Client: The target is a polyhydroxyalkanoic acid system protein, or possibly one domain of it, from an unclassified Variovorax: MPAREIKEIDASKSKVAACLAGKLKETSYEVTTREDSVTLRSGAITLRVFDLEESTHGTLVTVYVASAFHITQSKNMLDECQAQLEGGK

The starting binder is a nanobody: QVQLVESGGGLVQAGGSLRLSCAASGFTFPINIMAWYRQAPGKEREWVAAIITANGDTRYADSVKGRFTISRDNAKNTVYLQMNSLKPEDTAVYYCNVPVMISPDRRERYWGQGTQVTVSA

The predicted pose of the binder on its target:
């Protein structure tokens, strides 16, 4: 499953994970949140993984998508979470 | 066996330039992203830049935007970091990194041995 995006967000891993999970739960797919990842699944099929790594300036997020259809949506989700978390929402 | 070998580090005066290289070998599938990190003495490792190989898109940490350029030679599985307008705060060991998803629950990060960059005032 290819990596399609990487972005640094100035917030903790837990806050980034919560923001991403909240947006993904609006879908009908299963969302799993772990210390270092947020995963979107349909049964045994992994559709999207947000890999989270602590960095000096917050959290580095690497996005893996099974389908190119989700690249733009994933980028938009990261931009929205960045705005919410860095803007003091 | 998987190998990442960095080269191109050295001593340079502030305002100068260096070009780092990272050669990747032994991967059993296409590399989708290659990244540079750095670690200064007494500090945590920090991300510097990345290239997404599928479309050539590049991403940079704010501290290096406009000064550093990441690029890739797809034929050689080699990534470069062109570092211009170097500052003493750029002094660090620079590491090449390739993240790999083994499974949704298991991710690995492959690291090179690092190359030292020292920027004198």
């Amino acid at each position: 499953m290819p990596a399609r995006e990487i972005k640094e967000i100035d917030a903790s891993k837990s806050k980034v994970a919560a923001c991403l999970a909240g947006k993904l739960k609006e879908t009908s797919y299963e969302v799993t949140t772990r210390e270092d990842s947020v995963t979107l699944r349909s049964g045994a099929i992994t559709l999207r993984v947000f890999d989270l790594e602590e960095s000096t300036h917050g959290t580095l997020v690497t996005v893996y998508v099974a389908s190119a259809f989700h690249i733009t949506q994933s980028k938009n989700m990261l931009d929205e979470c960045q705005a919410q978390l860095e803007g003091g929402k | 066996q998987v190998q990442l070998v960095e080269s191109g580090g050295g001593l340079v005066q502030a305002g100068g330039s260096l070009r780092l290289s990272c050669a990747a070998s032994g991967f059993t599938f296409p590399i989708n992203i290659m990244a540079w990190y750095r670690q200064a003495p007494g500090k945590e490792r920090e991300w510097v830049a990345a290239i997404i190989t599928a479309n050539g898109d590049t991403r940079y940490a704010d501290s290096v935007k406009g000064r550093f350029t990441i690029s890739r030679d797809n034929a050689k599985n080699t990534v470069y970091l062109q570092m211009n307008s170097l500052k003493p705060e750029d002094t660090a060991v620079y590491y090449c990194n390739v993240p790999v998803m083994i499974s949704p629950d298991r991710r690995e990060r492959y690291w090179g041995q690092g190359t030292q960059v020292t920027v004198s005032a």

How does it sit, numbering each chain sequentially rather than by an antibody scheme?

Consultant: All the structures and outcomes here are computed, not measured. The nanobody lies across the target's N-terminus and neighbouring strands. Its CDR1 residues Asn32 and Ile33 meet the target's Pro2, Ala3 and Ile6. In CDR2, Ala50 and Ile52 cover the target's Arg4 to Ile6, and Arg59 pairs with Glu5. Framework Tyr37 and Trp47 reach the target's Glu53, Leu60 and Glu8. In CDR3, Met101 and Pro104 supply packing, while Arg107 and Arg109 face the target's acidic Asp51 and Glu53.

Client: Take that as the template, meaning the best design so far. Its Met101 touches the target's Met1, Val49 and Tyr64, its Pro104 touches Thr46, and its Arg107 forms a salt bridge with Asp51. Could M101A/P104D/R107L weaken the interaction?

Consultant: Yes, it likely weakens it greatly. No reliable pose emerges. Losing hydrophobic bulk and a charge pair together could explain that, but no single swap can be blamed.

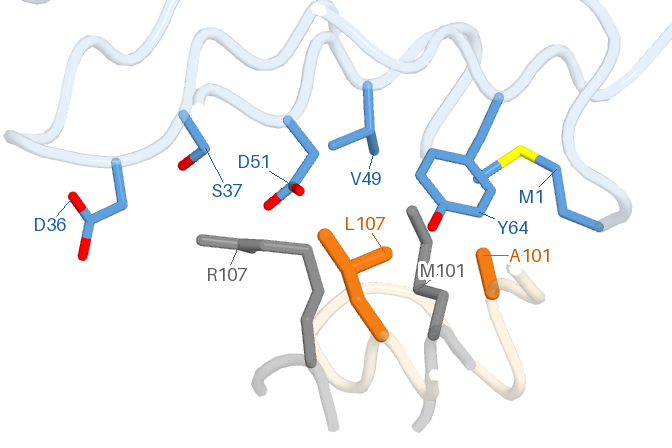
R107L and M101A near the target's Asp51, Val49 and Tyr64, with old side chains gray, new ones orange and target residues blue. Dashes in these pictures mark polar contacts in a single prediction; only those that persist from model to model count as bonds in the text.

Client: The binder's Asn32 touches the target's Pro2, Ile33 touches Ala3 and Ile6, and Arg109 pairs with Asp51 and Glu53. Which binds more strongly, N32L/I33L/R109K or the template?

Consultant: Neither; they look equivalent in the prediction, so the template stays. The leucines add contact with the target's Arg4 and Glu5, but Lys109 pairs only with Glu53, and the binder's Tyr37 loses its hydrogen bond. Gains and losses may cancel.

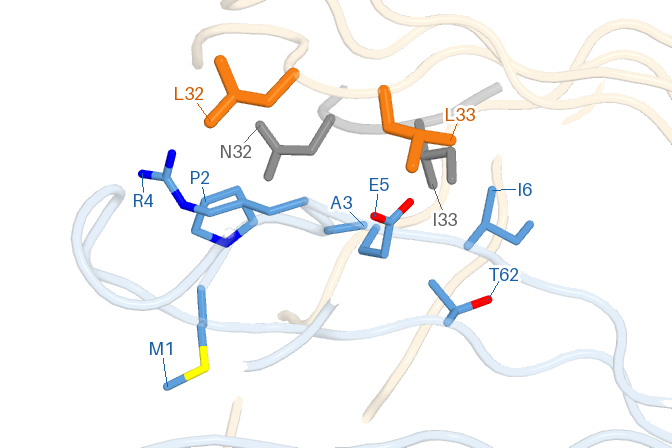
I33L and N32L beside the target's Pro2 through Ile6.

Client: Any penalty from I33G/P99G/R106Y? Besides Ile33's packing, the binder's Pro99 grazes the target's Tyr64, and Arg106 has no lasting contact.

Consultant: Yes, a large predicted penalty, with no dependable pose. The glycines may both remove packing and loosen the loops.

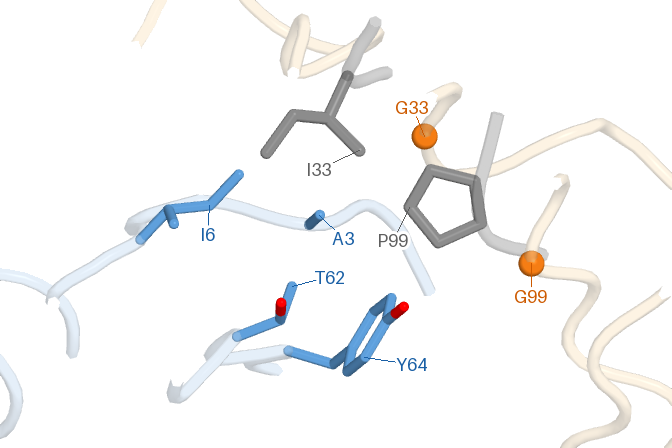
I33G and P99G near the target's Ala3, Ile6 and Tyr64.

Client: Consider I33G alone, at that contact with the target's Ala3 and Ile6. Does it raise, lower or preserve binding?

Consultant: It lowers predicted binding, and the pose is uncertain. Glycine has no side chain to cover that hydrophobic patch, which probably accounts for some of the previous mutant's loss.

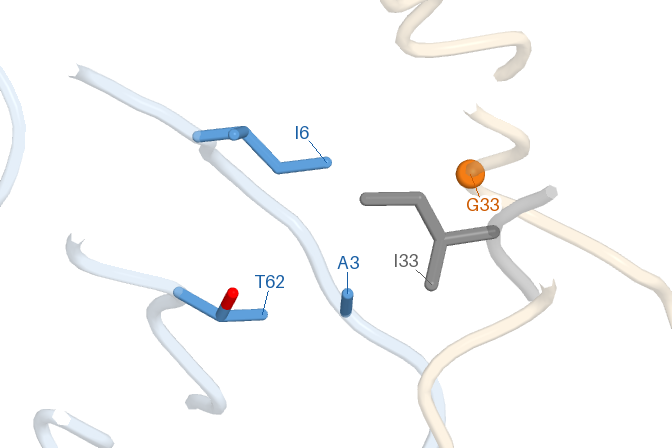
I33G beside the target's Ala3, Ile6 and Thr62.

Client: The binder's Arg107 both lies against the target's Asp51 and pairs with its charge. Should I worry about R107A?

Consultant: Yes, binding is predicted to worsen, and the nanobody has no clear placement. Alanine offers neither reach nor charge, so the salt bridge probably matters.

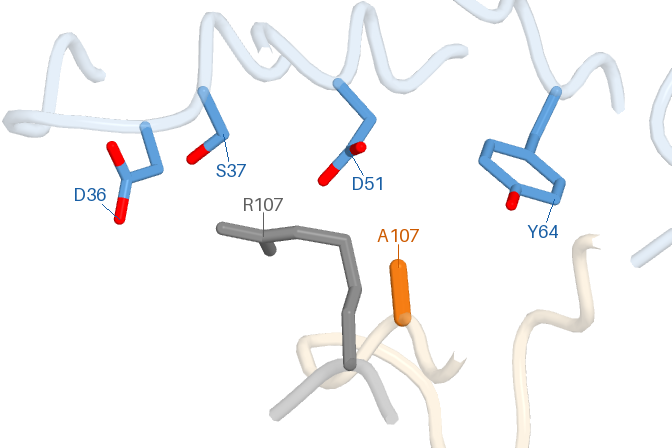
R107A near the target's Asp51 and Tyr64.

Client: Does I33F/P104I/R107N leave binding unchanged? The old residues touch the target's Ala3 and Ile6, Thr46, and Asp51, respectively.

Consultant: No, predicted binding goes down, without a trustworthy pose. Neutral asparagine cannot form the salt bridge, which may be explanation enough; the other swaps can't be judged separately.

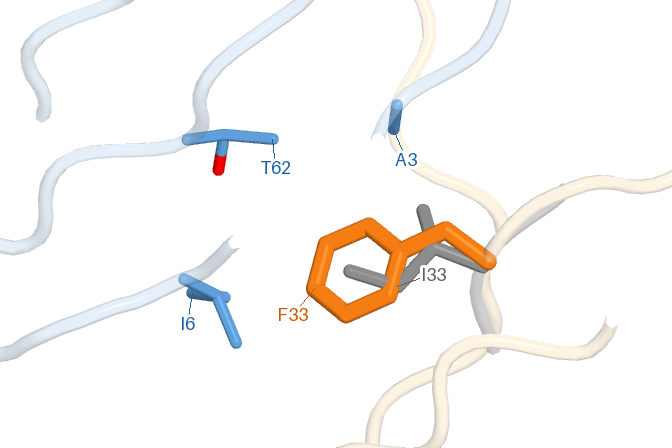
I33F overlaid near the target's Ala3, Ile6 and Thr62.

Client: In CDR2, Ile52 rests against the target's Arg4 and Glu5. Could I52H weaken the interaction?

Consultant: Yes, it likely does, and no convincing pose remains. A flat, polar ring may fit this stretch of strand less well than an aliphatic side chain.

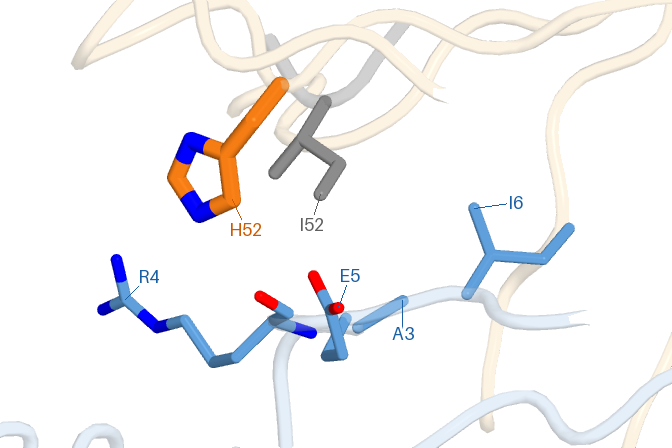
I52H beside the target's Ala3 through Ile6.

Client: Phe29, in CDR1, makes no consistent target contact. How does F29S rank against the template?

Consultant: The mutant is predicted to bind more strongly and becomes the template. Ser29 makes no steady contact either, but the binder's Arg107 now meets the target's Tyr64, and Arg109 hydrogen-bonds to Thr62. The effect seems indirect, and its cause is unclear.

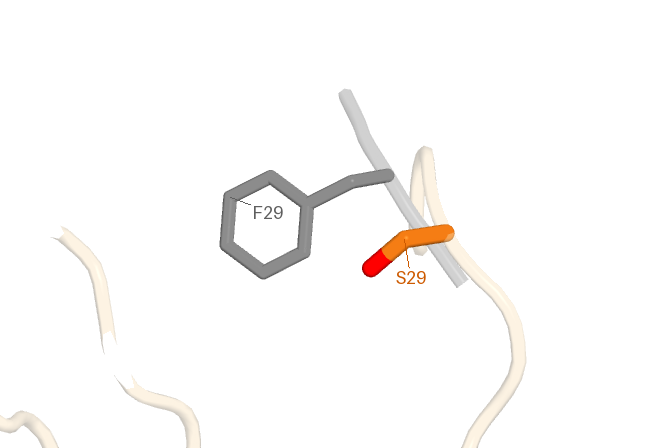
F29S, with no target residue close enough to draw.

Client: Any penalty from N32L by itself, where the binder's asparagine touches the target's Pro2?

Consultant: Yes, a heavy predicted penalty, and the pose becomes unreliable. Leucine was tolerated here alongside other swaps, so its effect seems to depend on its surroundings.

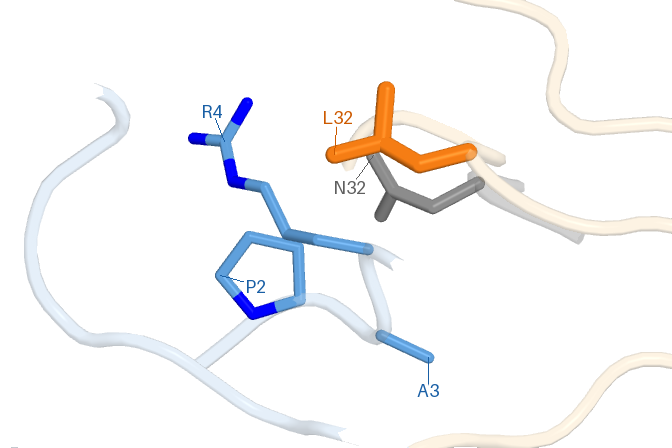
N32L near the target's Pro2, Ala3 and Arg4.

Client: Consider M101A alone. The binder's methionine touches the target's Met1, Val49 and Tyr64. Does binding rise, fall or hold?

Consultant: It is predicted to fall. Ala101 keeps Met1 and Tyr64 but misses Val49, and the binder's Arg107 stops packing against Asp51. In this template, the longer side chain probably helps fill the interface.

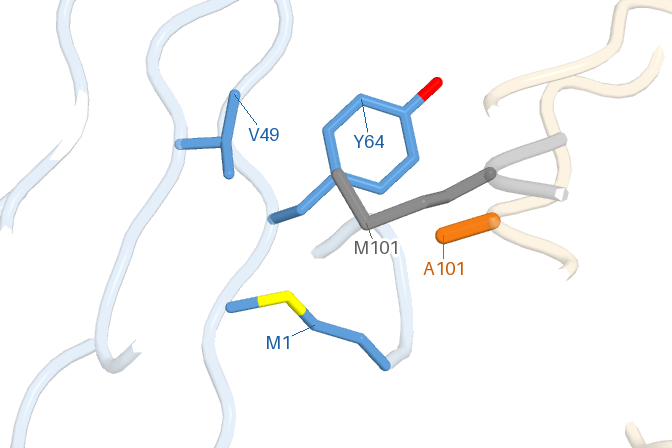
M101A near the target's Met1, Val49 and Tyr64.

Client: The binder's Asn32 touches the target's Pro2, and Ile52 currently touches Glu5. Should I worry about N32L/I52L?

Consultant: No, it should enhance binding, and it becomes the template. Leu32 now lies against the target's Tyr64, Leu52 spans Ala3, Arg4 and Glu5, and the binder's Trp47 picks up Ile6. Since N32L alone fared poorly, Leu52 may allow a seating that gives Leu32 a hydrophobic partner. I52L's effect on its own is unknown.

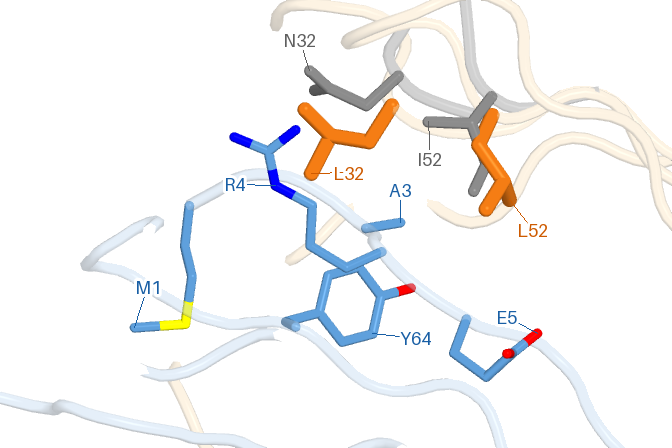
I52L and N32L in an overlay with the target's Ala3, Arg4, Glu5 and Tyr64.

Client: The binder's Arg59 pairs with the target's Glu5 and touches Ile6, though it sits near the positive Lys75. Arg107 contacts Asp51 and Tyr64. Does R59T/R107Q leave binding unchanged?

Consultant: No, predicted binding drops sharply, with no settled pose. Both replacements are neutral, probably leaving the target's acids without their partners.

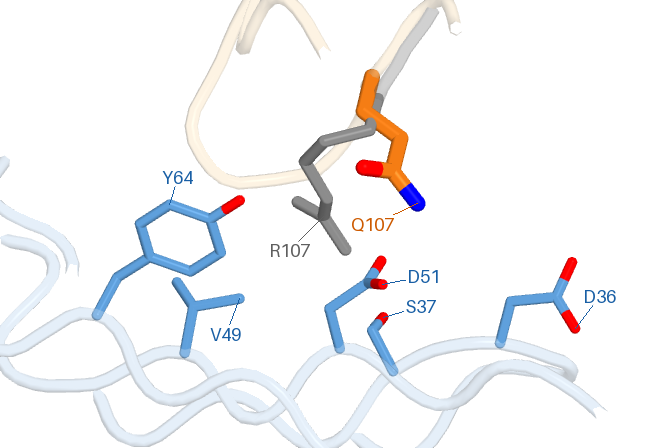
R107Q overlaid near the target's Val49, Asp51 and Tyr64.

Client: Could L32K/R59F/D105S weaken the interaction? The binder's Leu32 touches the target's Tyr64, Arg59 pairs with Glu5, and Asp105 pairs with Arg34.

Consultant: Yes, it likely weakens it. Lys32 leaves Tyr64 to hydrogen-bond with the backbone of the target's Met1. Phe59 still touches Glu5 and Ile6, and Ser105 touches Arg34, but contact alone apparently doesn't replace the lost charge pairs.

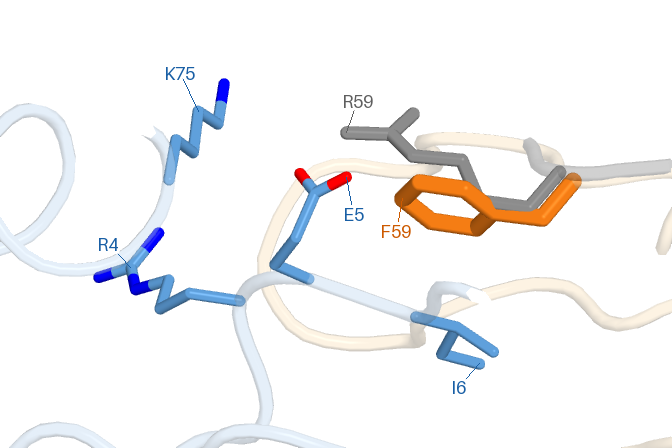
R59F near the target's Glu5, Ile6 and Lys75.

Client: The binder's Asn55 grazes the target's Arg4, Pro99 grazes Tyr64, and Met101 touches Met1 and Tyr64. Which binds more strongly, N55E/P99I/M101A or the template?

Consultant: The mutant appears stronger in the prediction and becomes the template. Glu55 forms a salt bridge with the target's Arg4, Ile99 still only brushes Tyr64, and Ala101 has no steady contact. The binder's Asp105 trades the target's Arg34 for a hydrogen bond to Thr46, and framework Glu46 gains one to Thr56. The new charge pair is a plausible contributor, but it isn't isolated. M101A, costly alone earlier, is carried along.

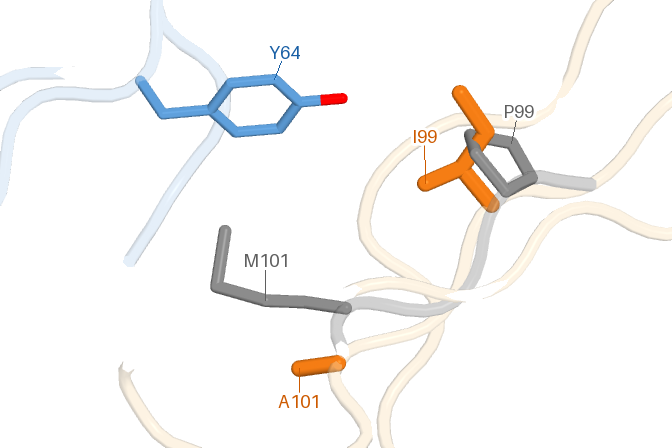
M101A and P99I in an overlay with the target's Tyr64.

Client: Any penalty from L32I/L52V/R59Y? The binder's Leu32 touches the target's Tyr64, Leu52 covers Ala3 to Glu5, and Arg59 pairs with Glu5.

Consultant: Yes, a large predicted penalty. Ile32 keeps Tyr64, but the shorter Val52 reaches only Ala3. Tyr59 hydrogen-bonds to the target's Glu5 and the backbone of Arg4, which seemingly doesn't make up for the lost packing and salt bridge.

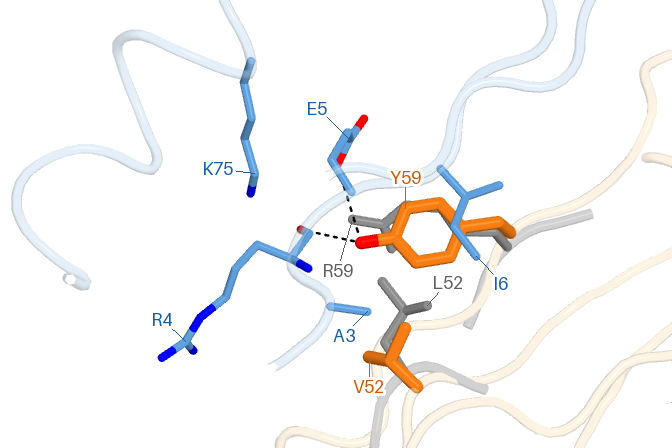
R59Y and L52V along the target's Ala3 through Ile6.

Client: Consider R59D/D105T/R107H. The binder's arginines pair with the target's Glu5 and Asp51, and Asp105 hydrogen-bonds to Thr46. Does it raise, lower or preserve binding?

Consultant: It lowers predicted binding greatly, leaving no credible pose. Asp59 would put a negative charge beside the target's Glu5, and histidine, shorter and mostly neutral, is probably a poor substitute at 107.

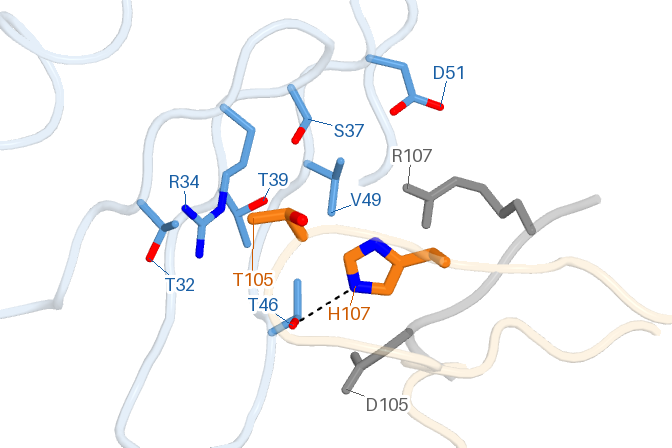
R107H and D105T near the target's Arg34, Thr46 and Asp51.

Client: The binder's Ala54 skims the target's Pro2 to Arg4, Arg59 pairs with Glu5, and Ile99 brushes Tyr64. Should I worry about A54W/R59K/I99L?

Consultant: Yes, binding is predicted to worsen severely. Yet Lys59 keeps the salt bridge, Trp54 meets the target's Pro2, and Leu99 meets Tyr64, though the binder's Ile33 loses that tyrosine. Crowding by tryptophan is possible, but the contacts don't explain so large a drop.

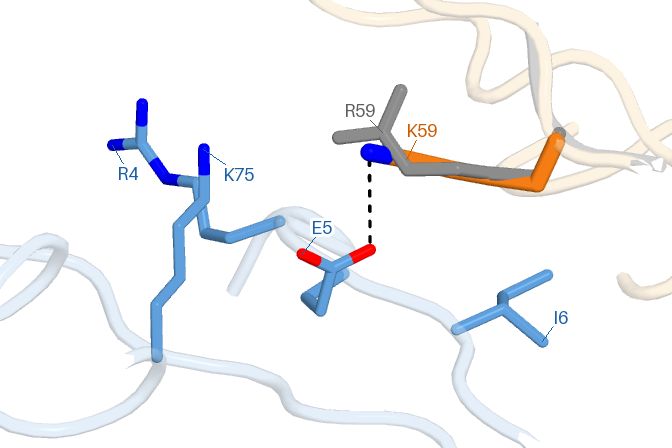
R59K near the target's Glu5, Ile6 and Lys75.

Client: Does A54V/D105N/R107H leave binding unchanged? The old residues lie by the target's Pro2 to Arg4, Thr46, and Asp51 and Tyr64, respectively.

Consultant: No, predicted binding goes far down. Val54 touches the target's Pro2, Asn105 keeps the hydrogen bond to Thr46, and His107 keeps Tyr64. The salt bridge to Asp51 disappears and is the likeliest cause, though the other swaps may contribute.

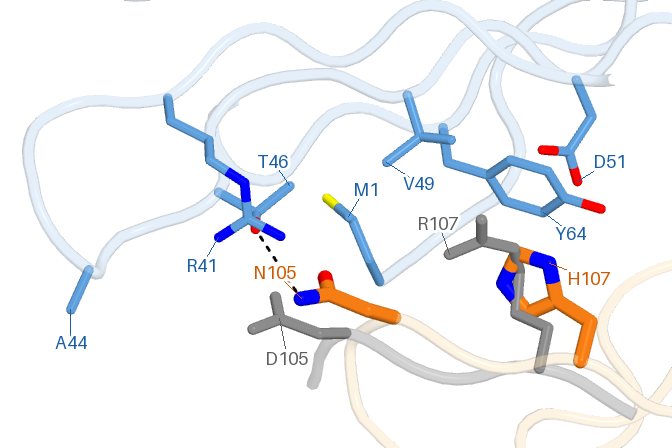
R107H and D105N near the target's Thr46, Asp51 and Tyr64.

Client: Which design comes out best overall?

Consultant: The one carrying F29S/N32L/I52L/N55E/P99I/M101A, which has a confidently modelled interface and is predicted to bind far better than the start: QVQLVESGGGLVQAGGSLRLSCAASGFTSPILIMAWYRQAPGKEREWVAAILTAEGDTRYADSVKGRFTISRDNAKNTVYLQMNSLKPEDTAVYYCNVIVAISPDRRERYWGQGTQVTVSA

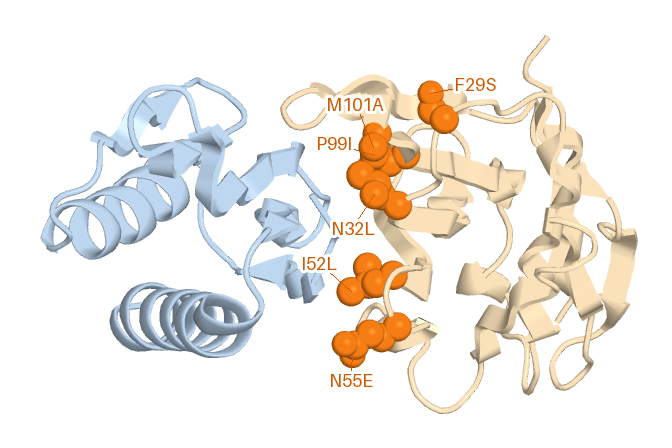
The whole final complex, target pale blue and binder pale orange, with side chains that differ from the start as orange spheres.

Client: What does this target want from a binder?

Consultant: The predictions favor matched charges around hydrophobic packing. The binder's Arg107 pairs with the target's Asp51, Arg109 with Glu53, Arg59 with Glu5, and Glu55 with Arg4. The case is strongest for Arg107: every mutant replacing it lost ground, including alanine alone. Every mutant replacing Arg59 did too, but always with other swaps present.

For packing, they favor aliphatic side chains at binder positions 32, 33 and 52, against the target's Tyr64 and Ala3 to Glu5, with Leu32 and Leu52 introduced together. The binder's Trp47 and Ala50 cover the target's Ile6, while Tyr37, Glu46 and Asp105 supply hydrogen bonds. Ser29 is favored over phenylalanine despite having no steady contact.

They argue against glycine at 33, histidine at 52, removing the positive charge at 107 or 59 and, more tentatively, enlarging Ala54. Positions 32 and 101 depend on context, so judge swaps there together with the rest of the design.